Interviewer: What chemical problem does this site on a GIY-YIG nuclease family protein pose for a binder?

Designer: It combines a helix with strands and mixes greasy side chains with charged and polar groups. A binder must cover the former while compensating the latter for any water it displaces. All the structures and binding effects discussed here come from computational prediction, not from experiment.

Interviewer: The target sequence is: MKGTYVLVIKVKKKINICIGKLGKFTFPTGYYIYIGSGQNNLEKRVQRHLRKEKKLFWHVDYLLNHPEVEIKKIWIREGKRWECNLARKIAKDTGFKAMISKFGSSDCGCETHLFLVLKPGKEDKVLKQNRFFLLDSI

The starting minibinder, 67 residues long, is: QFFYGELTPLQARIVKSIVLRYGRPGQAEKARRKLREYERAYREGELSEQLYRVHRDALERVLRAQQ

A model of the two together, with the target as the first chain:
């Protein structure tokens, strides 16, 4: 399907990671959201994110490759336009923090597509309010 | 076993999520409500047929196991 997806990511311990050409960053323990999209096959793109053994291409690949990082929930919405729409809304929400400029947004005007969740449960509320559909919860 | 044939990593994760959330005693009504929700989402174009079918099949299996 064509659509927007949100990965709810748990970082189990404080870690330090090089994110491609963006540089080295420290990720505190906690929950993060990553906002992405698929033009023709959202399912195939999400399936690729679930694999641990893959060539590192996108910024999020470097984060997801770390053993202390796991995907806990996947939310989707039909339509690719919600990727930047949601990213802009989240950037203004005090329950979230933009950690890394240009993460997953190098080809668009958004500040970032990766956010630290500051208020537990806020990600569920915002995603429901923005009509995202929960695919799973591990 | 809750599935037949080869599942993709995403499909396997969906099946696991459904078993964890709805496979416990007393969850049948919630499972039936969720099954109706997925069917509506599919009819309205919010889910692909592939995503709808894997959710439907997993929920139906959980419901049969609780009878």
């Amino acid at each position: 399907m064509k659509g927007t997806y949100v990965l709810v990511i748990k970082v189990k311990k404080k870690i330090n990671i090089c994110i491609g050409k963006l540089g080295k960053f420290t990720f505190p323990t906690g929950y993060y959201i990553y906002i992405g999209s698929g033009q023709n096959n959202l399912e195939k793109r999400v399936q690729r994110h679930l694999r641990k053994e893959k060539k590192l291409f996108w910024h999020v690949d470097y984060l997801l490759n770390h053993p202390e990082v796991e995907i806990k929930k996947i939310w989707i919405r039909e339509g690719k336009r919600w990727e930047c729409n949601l990213a802009r809304k989240i950037a203004k929400d005090t329950g979230f923090k933009a950690m890394i400029s240009k993460f997953g947004s190098s080809d668009c005007g958004c500040e970032t597509h990766l956010f630290l969740v500051l208020k537990p449960g806020k990600e569920d509320k915002v995603l429901k309010q923005n009509r995202f559909f929960l695919l799973d919860s591990i | 076993q809750f599935f037949y044939g080869e599942l993709t990593p995403l499909q396997a994760r969906i099946v696991k999520s459904i078993v964890l959330r709805y496979g416990r005693p007393g969850q049948a009504e919630k499972a039936r409500r969720k099954l109706r929700e997925y069917e509506r989402a599919y009819r309205e174009g919010e889910l692909s047929e592939q995503l709808y079918r894997v959710h439907r099949d997993a929920l139906e299996r959980v419901l049969r196991a609780q009878q």

Each round mutates the parent sequence, the best binder so far. What does p.Leu47Gln/p.Gln50Glu do?

Designer: It gives a predicted loss. In the binder, loop residue Leu47 grazes target Ile76 and Leu135, while Gln50 in helix 3 grazes target Glu43. The variant cannot be placed reliably. Removing a greasy side chain or bringing two acids together could be responsible.

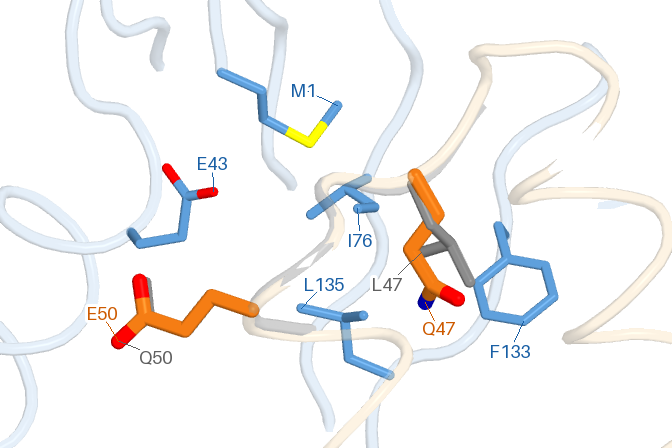
The p.Leu47Gln/p.Gln50Glu variant is overlaid on the parent pose near target Glu43, Ile76 and Leu135, with old side chains gray, new ones orange and target residues blue. These views use one predicted model apiece and draw its polar contacts as dashes; the text goes by what most predictions agree on, which may be fewer bonds.

Interviewer: What about p.Ile14Phe/p.Tyr38Val?

Designer: That is predicted to be severely damaging. Binder Ile14 in helix 1 and Tyr38 in helix 2 both brush target Leu135. Enlarging one and shrinking the other may disturb how the helices fit together, though the new binding geometry is uncertain.

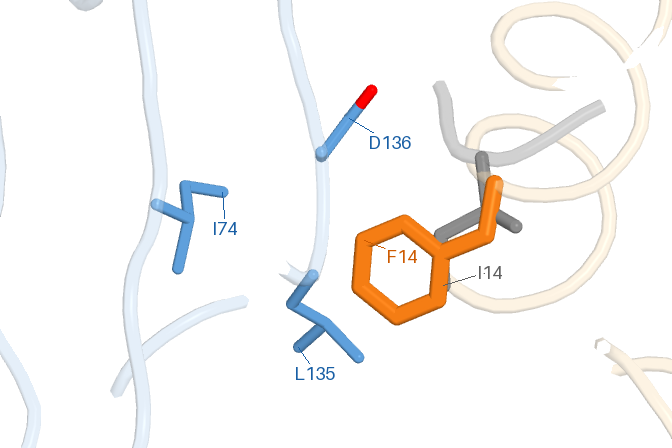
Mutation p.Ile14Phe appears with target Ile74, Leu135 and Asp136.

Interviewer: And p.Glu37Gln/p.Glu46Gly?

Designer: The pair is predicted to be tolerated, with no real change, so the parent sequence stays. In binder helix 2, Gln37 rests against target Phe133, which the glutamate only skimmed. The binder's loop position 46 remains marginal, near target Met1 and now Glu78. An added contact need not improve a design.

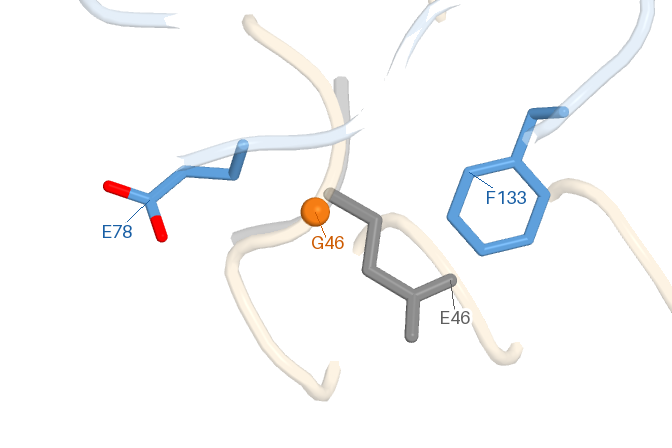
Mutation p.Glu46Gly appears with target Glu78 and Phe133.

Interviewer: How does p.Leu10Ile/p.Glu37Arg fare?

Designer: The predicted loss is large. Binder Leu10, in helix 1, nestles among Glu43, Val46, Gln47 and Leu50 on the target helix, and the variant has no dependable placement. Isoleucine branches closer to the backbone and may fit poorly, but the charge reversal at binder position 37 could also matter.

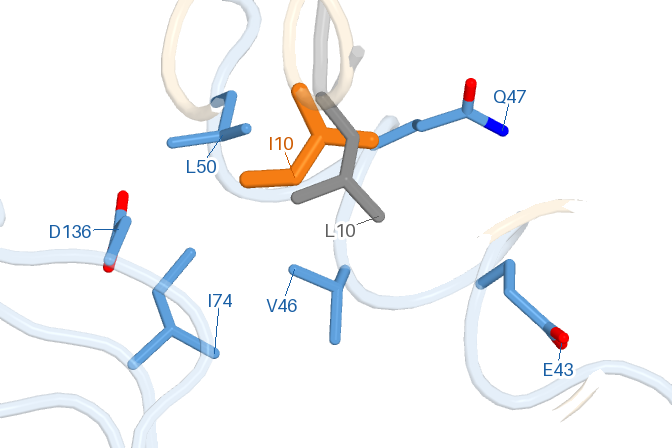
Mutation p.Leu10Ile is overlaid on the parent pose beside target Glu43, Val46, Gln47 and Leu50.

Interviewer: What happens with p.Arg21Ile/p.Tyr38Phe?

Designer: It is predicted to be damaging. Binder Phe38 settles against target Phe133, while in helix 1, Ile21 keeps only the arginine's faint contact with target Ser137, dropping that with Leu134. These contacts do not readily explain the result.

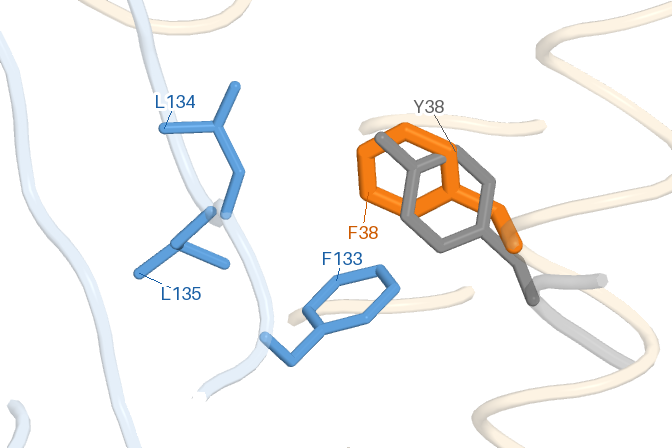
Mutation p.Tyr38Phe appears with target Phe133, Leu134 and Leu135.

Interviewer: And p.Pro9Leu/p.Leu10Pro?

Designer: A large predicted loss follows, with no trustworthy binding arrangement. Binder Pro9 lies lightly against target Gln47 and Leu50. The swap removes the well-seated Leu10 and moves proline deeper into helix 1, where its missing amide hydrogen and rigid ring may be harder to accommodate.

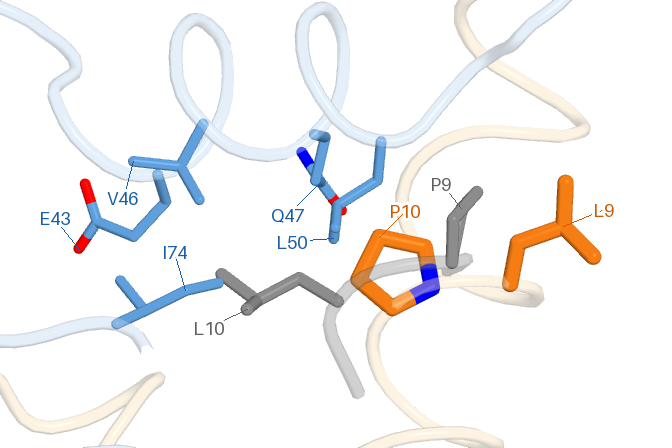
The p.Pro9Leu/p.Leu10Pro variant is overlaid on the parent pose near target Gln47 and Leu50.

Interviewer: What does p.Arg21Asn/p.Gln50Met do?

Designer: It brings a predicted gain and becomes the parent sequence. Binder Asn21 hydrogen-bonds to the backbone of target Ser137, which arginine only brushed, and binder Met50 lies more fully against target Glu43 than glutamine did. Elsewhere, binder Arg13 gains target Ile74, while binder Leu10 loses target Val46. A short amide plausibly suits exposed backbone, but either mutation could carry the benefit.

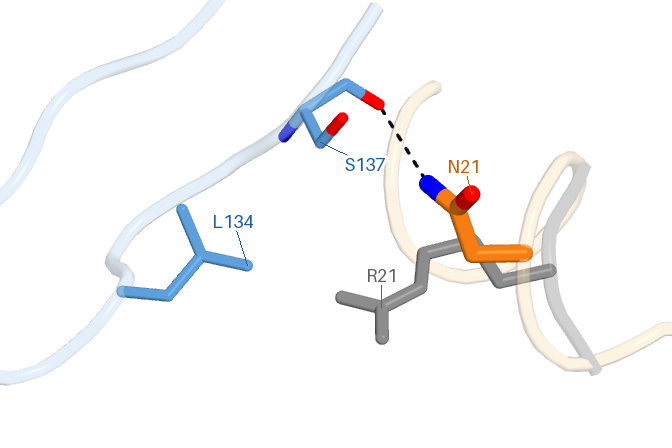
Mutation p.Arg21Asn appears with target Leu134 and Ser137.

Interviewer: How about p.Ile14Phe/p.Glu46Phe?

Designer: That is a predicted loss. Binder Phe14 presses on target Leu135 and Asp136 more than isoleucine did, while binder Phe46 stays peripheral. However, the binder's Arg13, Lys16 and Ser17 lose their respective packing with target Ile74, Ile138 and Asp136. The ring at position 14 may nudge helix 1 away.

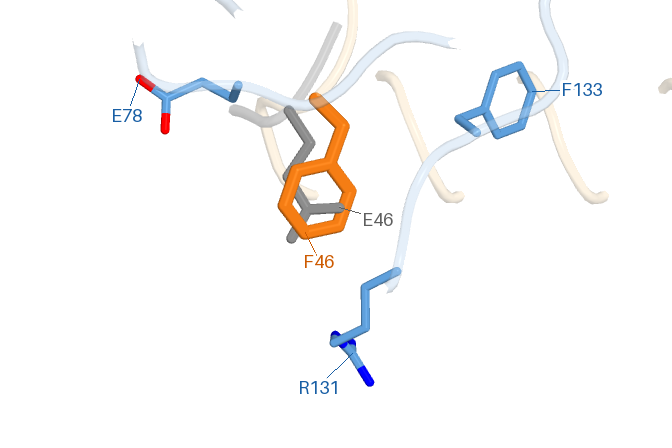
Mutation p.Glu46Phe appears with target Glu78, Arg131 and Phe133.

Interviewer: And p.Leu10Phe/p.Glu46Asp?

Designer: These are predicted to be highly damaging, leaving the binder's position unresolved. Phenylalanine may be too bulky for the leucine's place among target Glu43, Gln47 and Leu50. Binder Glu46 has only glancing contacts, though shortening it may contribute.

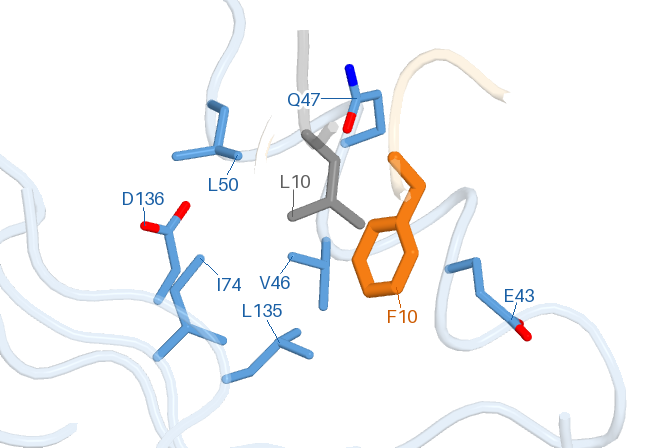
Mutation p.Leu10Phe appears with target Glu43, Gln47 and Leu50.

Interviewer: What comes of p.Ser17Pro/p.Leu51Asp?

Designer: A heavy predicted loss, and no convincing complex. Binder Ser17 meets target Asp136 and hydrogen-bonds to the Ser137 backbone, while binder Leu51, in helix 3, covers target Glu43 and Leu135. Proline removes the hydroxyl and may kink helix 1, and aspartate may repel target Glu43.

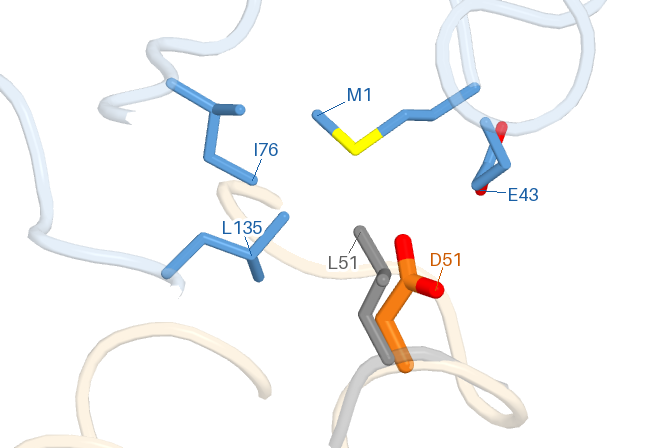
Mutation p.Leu51Asp is overlaid on the parent pose near target Glu43 and Leu135.

Interviewer: What about p.Lys16Met/p.His55Tyr?

Designer: The pair is predicted to be very damaging. Binder Lys16, in helix 1, lies along target Ile138, and binder His55, in helix 3, contacts target Leu135 and hydrogen-bonds to its backbone. The new contacts are uncertain. Tyrosine may crowd the strand, or the lost positive charge may matter.

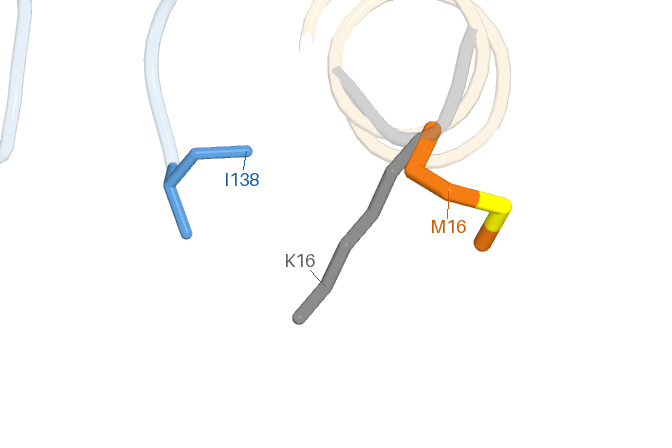
Mutation p.Lys16Met is overlaid on the parent pose beside target Ile138.

Interviewer: And p.Leu10Lys/p.Leu47Asp?

Designer: This round gives a large predicted loss, without a reliable docking. Charges replace two binder leucines, one seated on the target helix, the other skimming target Met1 and Ile76. Stripping water from those charges would probably be costly.

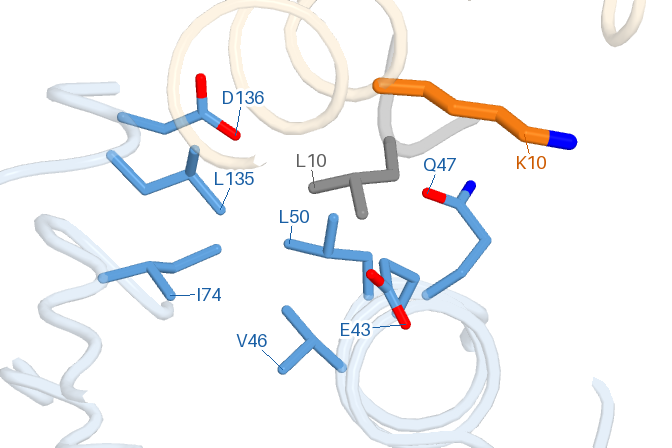
Mutation p.Leu10Lys appears with target Glu43, Gln47 and Leu50.

Interviewer: How does p.Ile14Glu/p.Glu46Val do?

Designer: It is predicted to be strongly damaging, and no clear binding mode emerges. Binder Ile14 borders target Leu135 and Asp136, so glutamate could face both a greasy surface and a like charge. Valine also removes a binder acid near target Met1, Glu78 and Arg131.

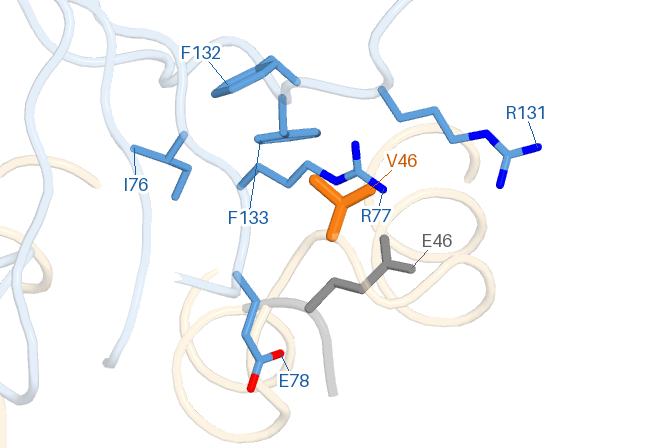
Mutation p.Glu46Val appears with target Glu78 and Arg131.

Interviewer: And p.Leu10Glu/p.Lys16Ser?

Designer: The predicted loss is severe, and the binder's placement is doubtful. Glutamate would put an acid beside target Glu43 where leucine offered a nonpolar surface, and serine is probably too short to replace lysine against target Ile138.

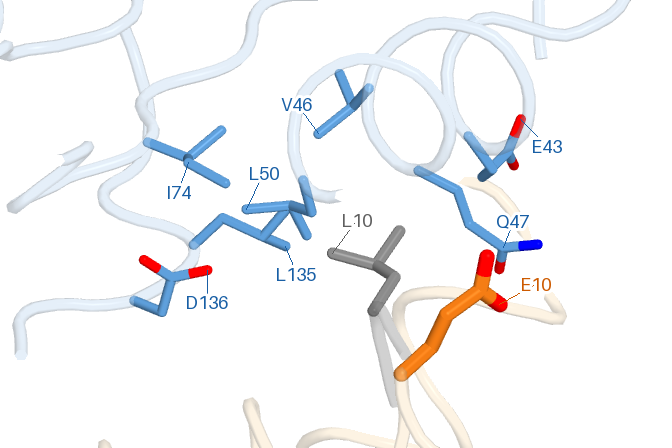
Mutation p.Leu10Glu is overlaid on the parent pose near target Glu43, Gln47 and Leu50.

Interviewer: What follows from p.Leu10Ala/p.Tyr38Phe?

Designer: A large predicted loss. Binder Ala10 keeps target Gln47 but no longer reaches Glu43 or Leu50. Binder Thr8 loses target Gln47, and binder Arg13 its hydrogen bond to the target Ile71 backbone. Binder Phe38 meets target Phe133 and Leu135 but gives up tyrosine's bond to the target Leu134 backbone, which binder Lys34 now engages. Since p.Tyr38Phe accompanied a smaller predicted loss earlier, alanine is the likelier cause, though it is not isolated.

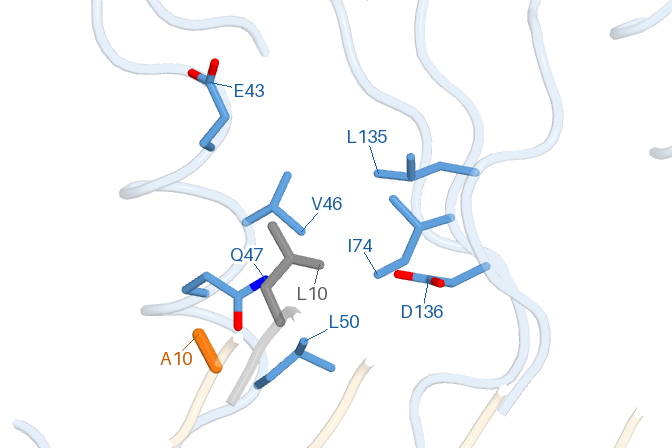
Mutation p.Leu10Ala appears with target Glu43, Gln47 and Leu50.

Interviewer: What about p.Lys16Arg/p.His55Ala?

Designer: It is predicted to be highly advantageous and becomes the parent sequence. Binder Arg16 keeps the contact with target Ile138, while Ala55 gives up histidine's packing and hydrogen bond with target Leu135. Binder Lys34 now bonds to the target Leu134 backbone, and binder Glu46 rests on target Glu78 and bonds to its backbone. The binder's Ser48, Met50 and Leu51 lose packing with target Met1, Glu43 and Leu135, respectively. A smaller residue 55 may let the binder settle differently, but arginine's share cannot be separated.

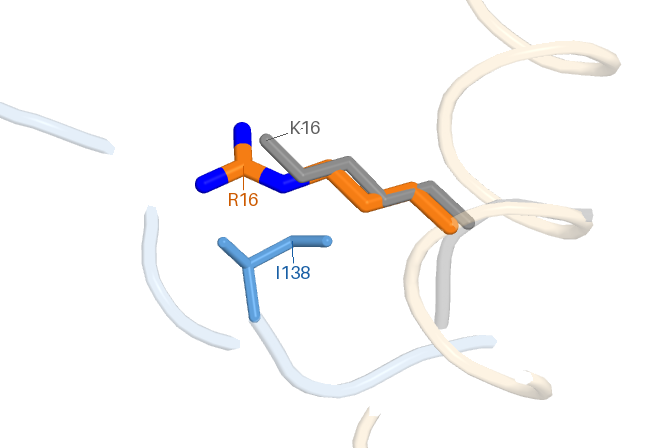
Mutation p.Lys16Arg appears with target Ile138.

Interviewer: And p.Leu10Tyr/p.Leu20Thr?

Designer: Together they give a steep predicted loss, with no credible bound arrangement. Tyrosine may overfill the leucine's place on the target helix. Binder Leu20, in helix 1, lies against target Ile138, and threonine offers less greasy surface and generally suits helices less well.

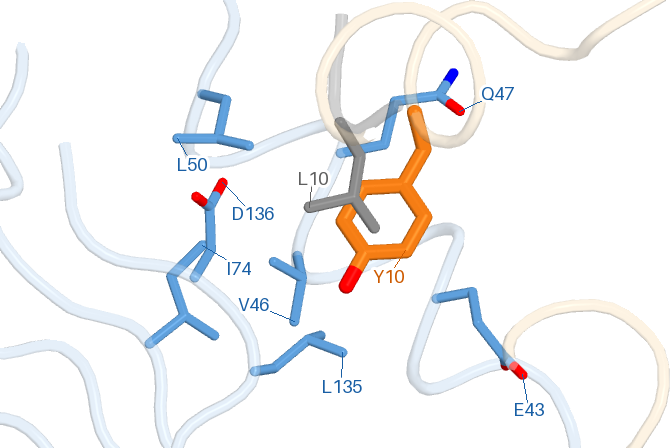
Mutation p.Leu10Tyr appears with target Glu43, Gln47 and Leu50.

Interviewer: How does p.Asn21Leu/p.Leu51Arg fare?

Designer: It is predicted to be severely damaging, and the complex is poorly defined. Leucine's side chain cannot reproduce binder Asn21's hydrogen bond to the target Ser137 backbone. Arginine might seem a good partner for target Glu43, but may not fit where binder Leu51 rests against it.

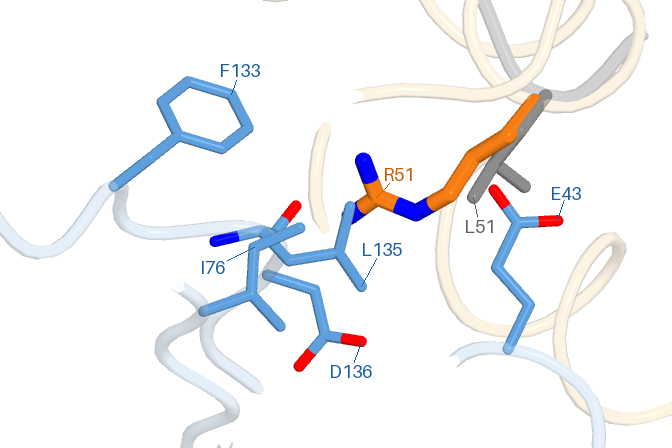
Mutation p.Leu51Arg is overlaid on the parent pose near target Glu43 and Leu135.

Interviewer: Which design is best overall?

Designer: The one carrying p.Lys16Arg/p.Arg21Asn/p.Gln50Met/p.His55Ala, a large predicted gain over the start with a confidently modelled interface. Its sequence is: QFFYGELTPLQARIVRSIVLNYGRPGQAEKARRKLREYERAYREGELSEMLYRVARDALERVLRAQQ

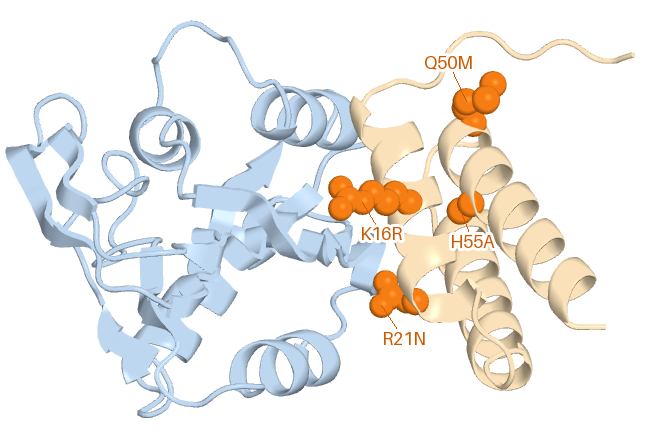
The final complex shows the target in pale blue and the binder in pale orange, with side chains that differ from the start as orange spheres.

Interviewer: What does this target want from a binder?

Designer: Against the target helix, the predictions favor leucine at binder position 10, touching target Glu43, Gln47 and Leu50. Every replacement, whether smaller, aromatic, charged or differently shaped, comes with a large predicted loss, although always alongside another mutation. Nearby, binder Thr8 and Ser48 hydrogen-bond to target Gln47 and Glu43, respectively, and binder Leu51 covers that glutamate.

Along the target strands, they favor polar side chains that reach backbone: binder Arg13 to target Ile71 and Lys72, Ser17 and Asn21 to target Ser137, Lys34 to target Leu134, Tyr38 to target Leu135, and Glu46 to target Glu78. Binder Arg13, never mutated here, also forms a salt bridge with target Asp136. Around these bonds, binder Ile14 covers target Leu135, Arg16 and Leu20 cover target Ile138, and Tyr38, Ala41 and Leu47 cover target Phe133.

With the caution that all mutations come in pairs, the predictions favor a long positive side chain at binder position 16 and a small one at 55. They disfavor an aromatic or acid at 14, charge at 51, polar replacements at 47, and new prolines within helix 1.